The target was a homolog of stage 0 sporulation protein A from the bacterium Thermincola. Its site was a surface made mostly of loops, edged by helices and short stretches of strand, and the binder was an antibody Fv.

Target sequence: MSGFPLKVLIIDDQAGVRHLLEAVAQEEGCQTFTGCNGFEAVDQVKKNQPDLIFMDIRMPGMDGTQALEIILQMGLDIEIVMMTAFAEKEVLDKTPSGRVRYLIKPFDIEEIRSIIRTLADNGNNRQISVG

Starting Fv: VH: EVQLQQSGPELVKPGASVKISCKASGYSSTDNAINWVKQSHGKNLEWIGLINIDFENKRYNQKFKGKATLTVDKSSRTAYMELLSLTSEDSAVYYCARQNFYTGTFDVWGAGTTVTVSS VL: DIQMTQTTSSLSASLGDRVTISCRASQDTDGRVHWYQQKPDGTVNLLIFYASRLQSGVPSRFSGSGSGTDYSLTISNLEQEDIATYFCQQRQIRTRTFGGGTKLEIK

Folding the sequences together gives this model.
Amino acid sequence: MSGFPLKVLIIDDQAGVRHLLEAVAQEEGCQTFTGCNGFEAVDQVKKNQPDLIFMDIRMPGMDGTQALEIILQMGLDIEIVMMTAFAEKEVLDKTPSGRVRYLIKPFDIEEIRSIIRTLADNGNNRQISVG
Amino acid sequence: EVQLQQSGPELVKPGASVKISCKASGYSSTDNAINWVKQSHGKNLEWIGLINIDFENKRYNQKFKGKATLTVDKSSRTAYMELLSLTSEDSAVYYCARQNFYTGTFDVWGAGTTVTVSS
Amino acid sequence: DIQMTQTTSSLSASLGDRVTISCRASQDTDGRVHWYQQKPDGTVNLLIFYASRLQSGVPSRFSGSGSGTDYSLTISNLEQEDIATYFCQQRQIRTRTFGGGTKLEIK
């Protein structure tokens, strides 16, 4: 890895959500990849080895929790943000995983920006800081 | 129980290179990322980089690009770090550490390899 | 990169004491702060992860706290085996940064 933008994978079965999050991440200088289910999440991780994943828990077919387990077992250095409803968050808060952050829907766009800015290397993903 | 066995101490001349090793022993499908850390004179710890044993992808601290080269031998589950163009500033203890895939922490450390660069 | 500062470089305490070691980040770390113990023989152990979670096998006299930029490690009922240097660490996606360490000695 040689100074490329932060690679962000966005996995949600709702196209509107994928498009919104992709636009936000791109505004922050990220390279983005998308998928609509857990199978595509696993495939995209293998292909593109993202730095950061935003992944919905509820998806048809392979859901987010199933994909999460597979991705974690790959042992790649990836930051994971699971997107969840309030009730699902309480169940997931009892699941011990130190690498996983939860984001409750509906979420504020500024939460997404904050996550990206907190986790990224200085300057590599942004053109100009807040202006 | 996972253990990391590091190679022995090295005494090398300025301008030379050195390659040190870190062998993972103990069974675990989750022992995939080996990190390297430099400690100068028992003081500062500096992260050098990581290599994933199975995927062989690497990340380097920008400070160490061009100084350190990380490689792996999958069959022996041994990670290597080569330090290039040695100077006295490279004299240090070098640790390898496993990154726990659930927590992302360095939960298993090797004993360290002392590298001494002497003119 | 986020810088981690441990302003106390060394600290002396008596057996049985309660000791607190501080660590300050230059930016909000979102609780991604870990604590490591380096024994005099060089052995390094993970003690605390994500600010306050105790690593398996670590005595309960060790605890961690903090949020945002300010973090601390507390050792209650100090024992001889706790002679060590203690390092905080933060993890960002592409970097890990250690504090300068706090050497703990027993009077």

Numbering is sequential along each chain and follows no antibody scheme. Binder residues carry the prefix VH or VL, and residues without a prefix belong to the target. All structures and effects were computed by predicting and comparing complexes, and none was measured.

In the starting model, VH covered the target stretch from L72 to D77, while VL reached E79, G98, R101, L119 and the N-terminal segment. Arginines from both chains met the acidic group formed by D51, D77 and E79. Each mutant was built on, and compared with, the best design up to that point, called the parent sequence.

## VH D31N

Predicted binding was examined for VH D31N, and the result was a gain over the parent sequence. The aspartate in CDR-H1 had made no lasting contact with the target. The asparagine hydrogen-bonded to the backbone of Q73 and rested against M74, while its own backbone bonded to that of G75. Across the interface, VL Q92 came into contact with D121.

An amide can donate a hydrogen bond to a backbone carbonyl, which a charged carboxylate cannot, and this probably suited the uncharged stretch of target. The mutation was carried forward.

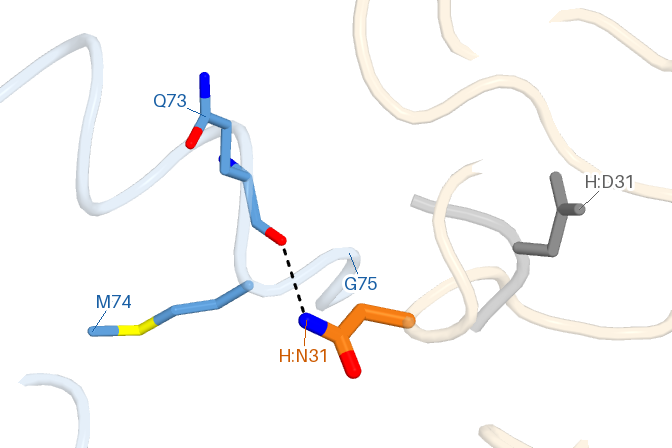
VH D31N beside target Q73, M74 and G75, with the old side chain overlaid in gray, the new one in orange and target residues in blue. Each close-up shows one of several predicted models, with close polar atoms joined by dashes; only those that persist from model to model count as bonds in the text.

## VH N52R

Given VH N52R, modelled binding dropped. The arginine in CDR-H2 kept the asparagine's hydrogen bond to the G75 backbone, and added contact with L76 and a salt bridge to D77. However, VH R59 lost its salt bridge and backbone hydrogen bond to D77, and VH L50 no longer lay against that residue.

D77 was already surrounded by arginines, so the newcomer probably displaced an established partner. A new salt bridge has to be weighed against what its neighbors give up. The mutation was set aside.

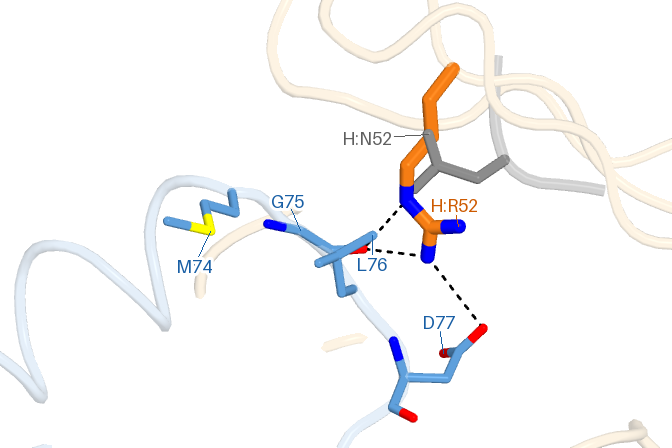
VH N52R with target M74, G75, L76 and D77.

## VH N31Q + VH Y102F + VL R32I

VH N31Q + VH Y102F + VL R32I was predicted to be strongly detrimental to binding. In the parent sequence, VH N31 engaged Q73 through G75, VH Y102 hydrogen-bonded to E69 and lay against L72 and P96, and VL R32 paired with E79 and touched L119.

The mutant could not be placed reliably on the target, so its contacts were unknown. Chemically, it lengthened an amide, removed a hydroxyl and removed a positive charge all at once, and no single change could be blamed. None was kept.

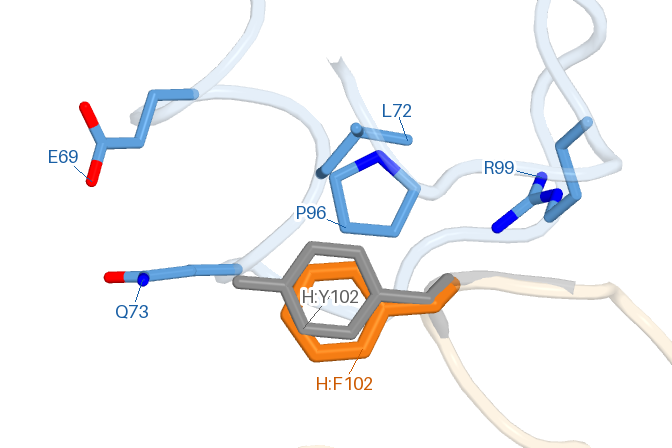
VH Y102F with target E69, L72, Q73, P96 and R99.

## VL T29A

For VL T29A, the computed result was parity with the parent sequence. The CDR-L1 threonine had only grazed T118, and the alanine made no persistent contact. VL Q92 also lost touch with D121, at no evident cost. This edge of the interface appeared to contribute little, and the threonine stayed.

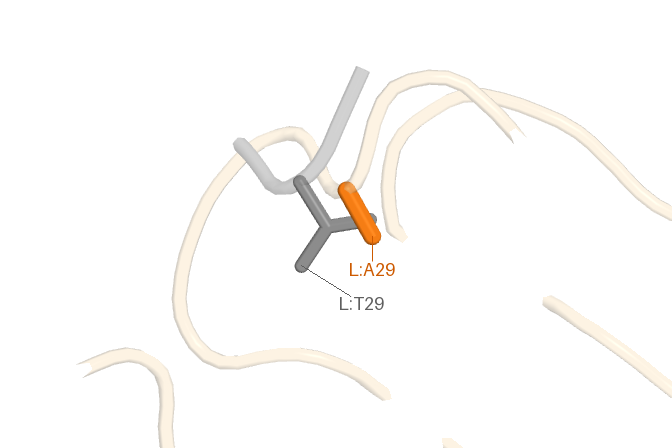
VL T29A, with no target residue near enough to be drawn.

## VH Y102V

With VH Y102V, predicted binding fell. The CDR-H3 tyrosine had reached E69, L72 and P96, whereas the valine sat against S97 and hydrogen-bonded to it through the binder's backbone. VL Y50 also lost contact with R99, and VL R94 lost its salt bridge to D51.

A short, branched side chain probably could not span the distance to the helix bearing E69 and L72. The tyrosine was retained.

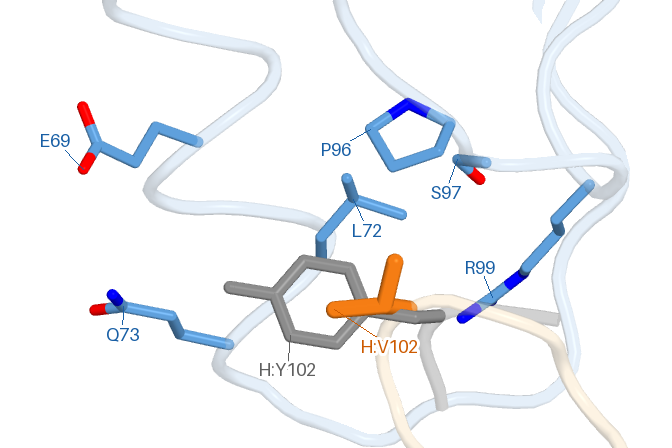
VH Y102V among target E69, L72, P96 and S97.

## VL R53Y

VL R53Y was expected to be highly detrimental relative to the parent sequence. The CDR-L2 arginine had leaned on S97, while the tyrosine found no stable partner. The hydrogen bond from VH Y102 to E69 also disappeared.

These small contact changes did not explain so large a loss, although a rigid ring might have been hard to accommodate here. The mutation was discarded.

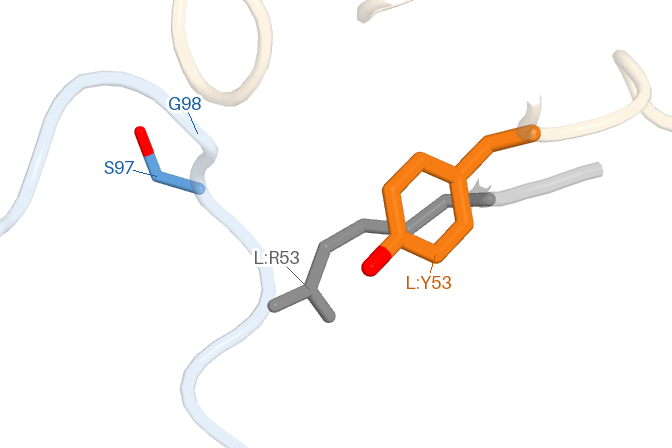
VL R53Y near target S97 and G98.

## VH Y102R + VL R53S + VL T95S

Modelled binding of VH Y102R + VL R53S + VL T95S came out about equal to that of the parent sequence. VH R102 formed a salt bridge with E69 in place of the tyrosine's hydrogen bond and its contacts with L72 and P96. VL S53 only brushed S97, and VL S95 lost the threonine's faint contact with D121. VL R32 left L119 and lay against the like-charged R101, and the VH F101 backbone lost its hydrogen bond to R99.

Arginine, unlike valine, was long enough to reach E69, which may have offset the lost packing. The result also suggested that the trouble with VL R53Y lay more in adding tyrosine than in removing arginine, though effects in a combination can mask each other. The parent sequence was unchanged.

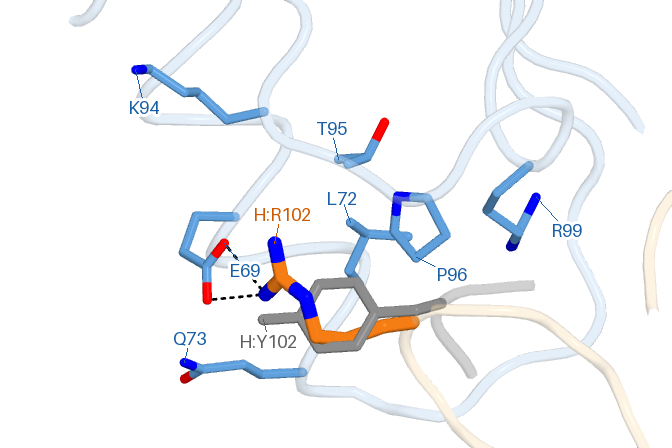
VH Y102R with target E69, L72, Q73, P96 and R99.

## VL F49S

Given VL F49S, predicted binding rose. This framework phenylalanine, just before CDR-L2, had made only glancing contact with S97, and the serine had no steady contact at all. The hydrogen bonds from the VH F101 backbone to R99 and from VH Y102 to E69 were lost, as was the contact of VL R32 with L119.

The contacts therefore did not account for the gain. One possibility was that removing a bulky ring let the neighboring loops settle more favorably. The mutation joined VH D31N in the parent sequence.

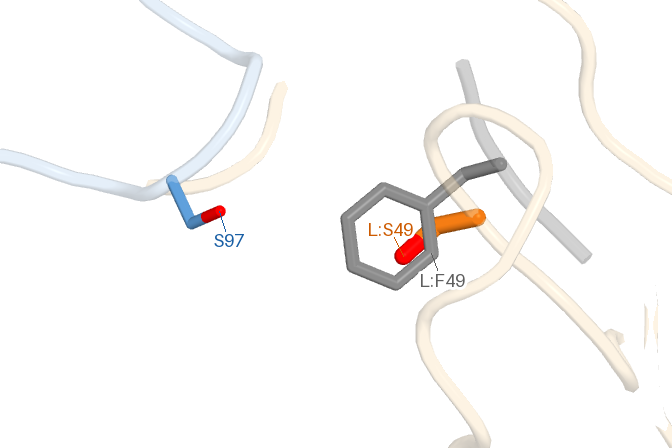
VL F49S beside target S97.

## VH N52H + VH N57Q + VL T95S

VH N52H + VH N57Q + VL T95S was predicted to be beneficial for binding. VH N52 had hydrogen-bonded to the G75 backbone, whereas the histidine bonded to the M74 backbone and lay across G75 and L76. VH N57 had scarcely reached Q49 and L76, but the longer glutamine settled against L76 and D77 and bonded to the D77 backbone. Neither residue at VL 95 held a contact. Elsewhere, VL R32 gained a hydrogen bond to the G98 backbone, and VL D30 lost its packing against R101 while keeping the salt bridge.

The CDR-H2 changes plausibly fitted the target loop more closely without crowding D77 with another arginine. Neither was tested alone, so the gain belonged to the set, and all three mutations were carried forward.

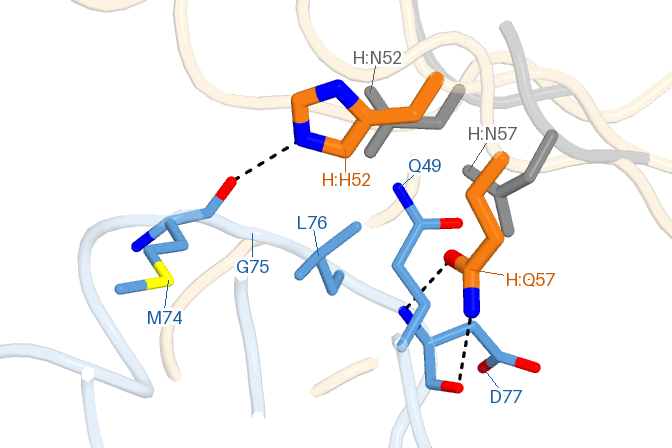
VH N52H + VH N57Q with target Q49, M74, G75, L76 and D77.

## VH T103A

For VH T103A, the binding prediction was a tie with the parent sequence. Threonine and alanine at this CDR-H3 position both just skimmed R99, and the VH F101 backbone regained its hydrogen bond to that residue. The threonine side chain seemed to matter little, but with no advantage to alanine it was left in place.

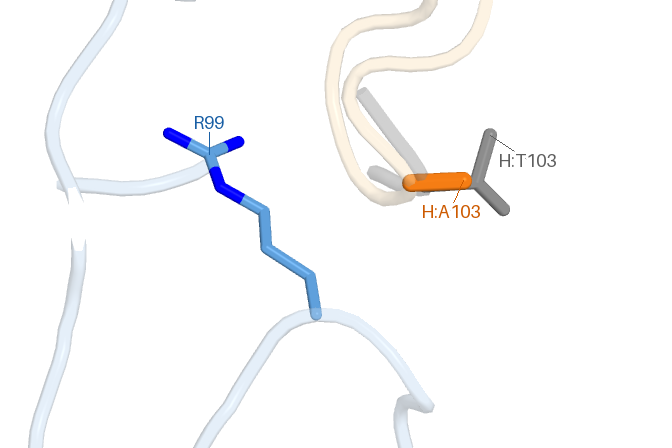
VH T103A next to target R99.

## VH N31Q

With VH N31Q alone, computed binding stayed level. In this parent sequence the asparagine touched Q73, M74 and G75 only lightly, and the glutamine made fuller contact with Q73 and M74 to no net benefit.

Either neutral amide thus appeared acceptable. This made VH N31Q a less likely sole cause of the earlier large loss, although the surrounding sequence had changed since then. The asparagine remained.

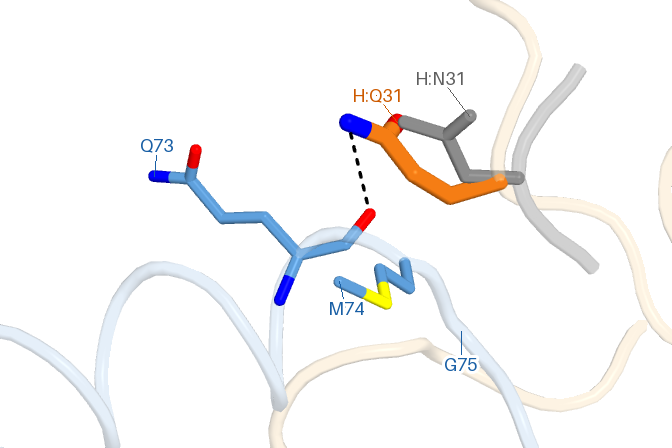
VH N31Q alongside target Q73, M74 and G75.

## VH F101N + VH Y102R + VL R91Q

VH F101N + VH Y102R + VL R91Q was expected to be neutral for binding. VH F101 had rested on Q73, while the asparagine bonded to the Q73 backbone, touched G75 and used its own backbone to bond to R99. VH R102 gave up L72, kept P96, and added a salt bridge to E69 and a backbone hydrogen bond to S97.

In CDR-L3, VL Q91 lost the arginine's salt bridges to D77 and E79, but also its like-charge approach to R99, which it now only brushed. VL Q92 gained a hydrogen bond to N122 and VL I93 reached D77 and I78, while VL R94 let go of F4 and L6. Gains and losses probably cancelled, and the set was not adopted.

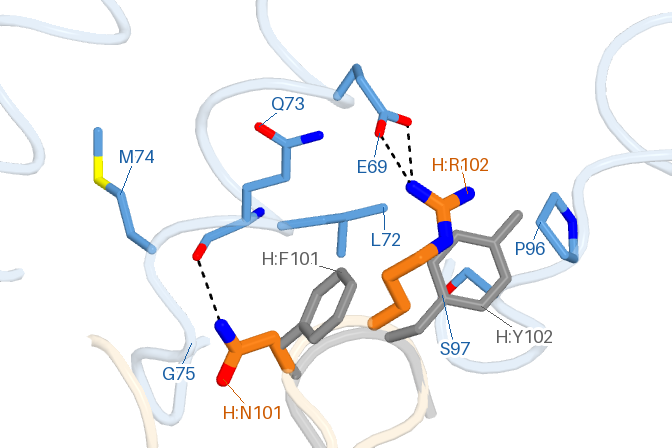
VH F101N + VH Y102R with target E69, L72, Q73, G75, P96 and S97.

## VL R32F

Predicted binding of VL R32F roughly matched that of the parent sequence. The CDR-L1 arginine had formed a salt bridge with E79 and a hydrogen bond to the G98 backbone. The phenylalanine instead lay against R101, and VL Q92 gained a hydrogen bond to the T118 backbone.

An aromatic ring can sit favorably beside an arginine, which may have compensated for the lost polar contacts. The mutation was not carried forward.

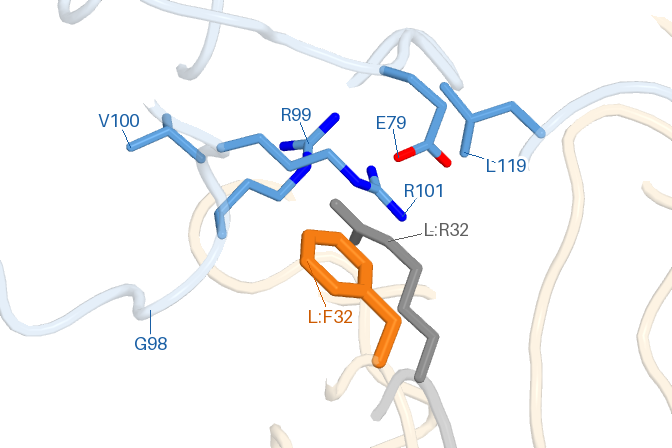
VL R32F among target E79, G98, R99, R101 and L119.

## VH F55N

Given VH F55N, modelled binding declined. The CDR-H2 phenylalanine had covered M74 and L76, whereas the asparagine made only marginal contact with them and with Q49. VH H52 also lost contact with L76, although VL R53 gained one with S97.

Methionine and leucine offer a nonpolar surface, which a small polar amide probably covered poorly. The phenylalanine was kept.

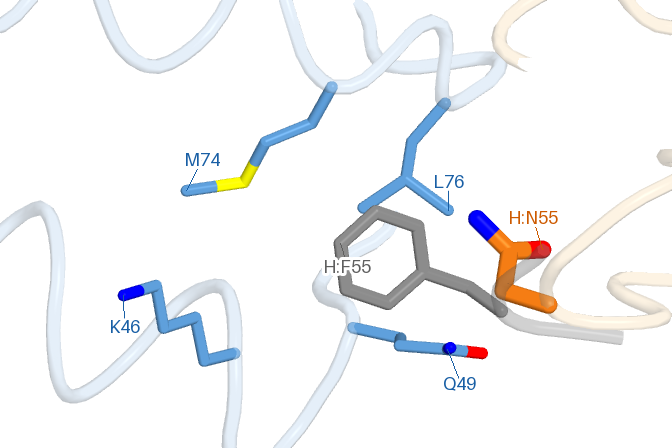
VH F55N with target K46, Q49, M74 and L76.

## What the predictions favored

The best design was VH D31N + VH N52H + VH N57Q + VL F49S + VL T95S. It was predicted to bind far better than the starting Fv, and its interface was modelled with confidence.

Final Fv: VH: EVQLQQSGPELVKPGASVKISCKASGYSSTNNAINWVKQSHGKNLEWIGLIHIDFEQKRYNQKFKGKATLTVDKSSRTAYMELLSLTSEDSAVYYCARQNFYTGTFDVWGAGTTVTVSS VL: DIQMTQTTSSLSASLGDRVTISCRASQDTDGRVHWYQQKPDGTVNLLISYASRLQSGVPSRFSGSGSGTDYSLTISNLEQEDIATYFCQQRQIRSRTFGGGTKLEIK

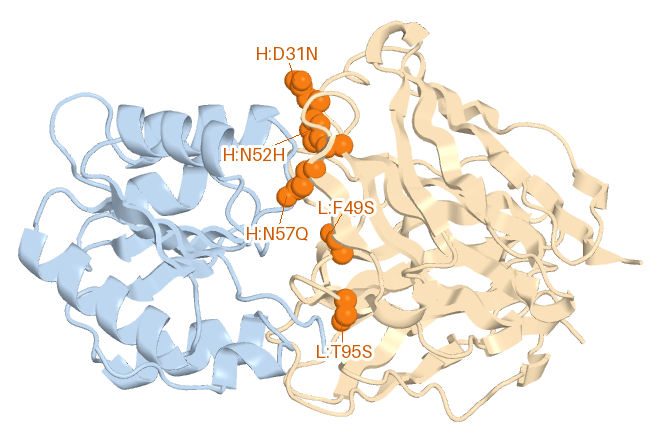
The final complex, with the target in pale blue, the binder in pale orange and side chains that differ from the start as orange spheres.

The modelled interface centered on the target stretch from Q73 to D77. Along it, the predictions favored side chains able to pack and hydrogen-bond to exposed backbone: a neutral amide at VH 31 and, as part of a combination, histidine at VH 52 and glutamine at VH 57. Over M74 and L76 they preferred a nonpolar ring at VH 55. VH 102 appeared to need reach, supplied by tyrosine or, in combinations, by arginine.

The acidic residues were met by VH R59 at D51 and D77, VH Q99 and VL R96 at D77, and VL R32 and VL R91 at E79. VL D30 paired with R101, VL I93 lay against L6 and L119, and VL R94 held the backbone of F4 and P5. Most of these were never varied, so their importance was inferred from contacts alone. VL R32 could be replaced by phenylalanine, and VL R91 by glutamine within a combination, with little predicted change.

The predictions also favored serine over phenylalanine at VL 49, and were indifferent to alanine at VL 29 or VH 103. They argued against an extra arginine at VH 52 beside the already occupied D77, a small polar residue at VH 55, valine at VH 102 and tyrosine at VL 53.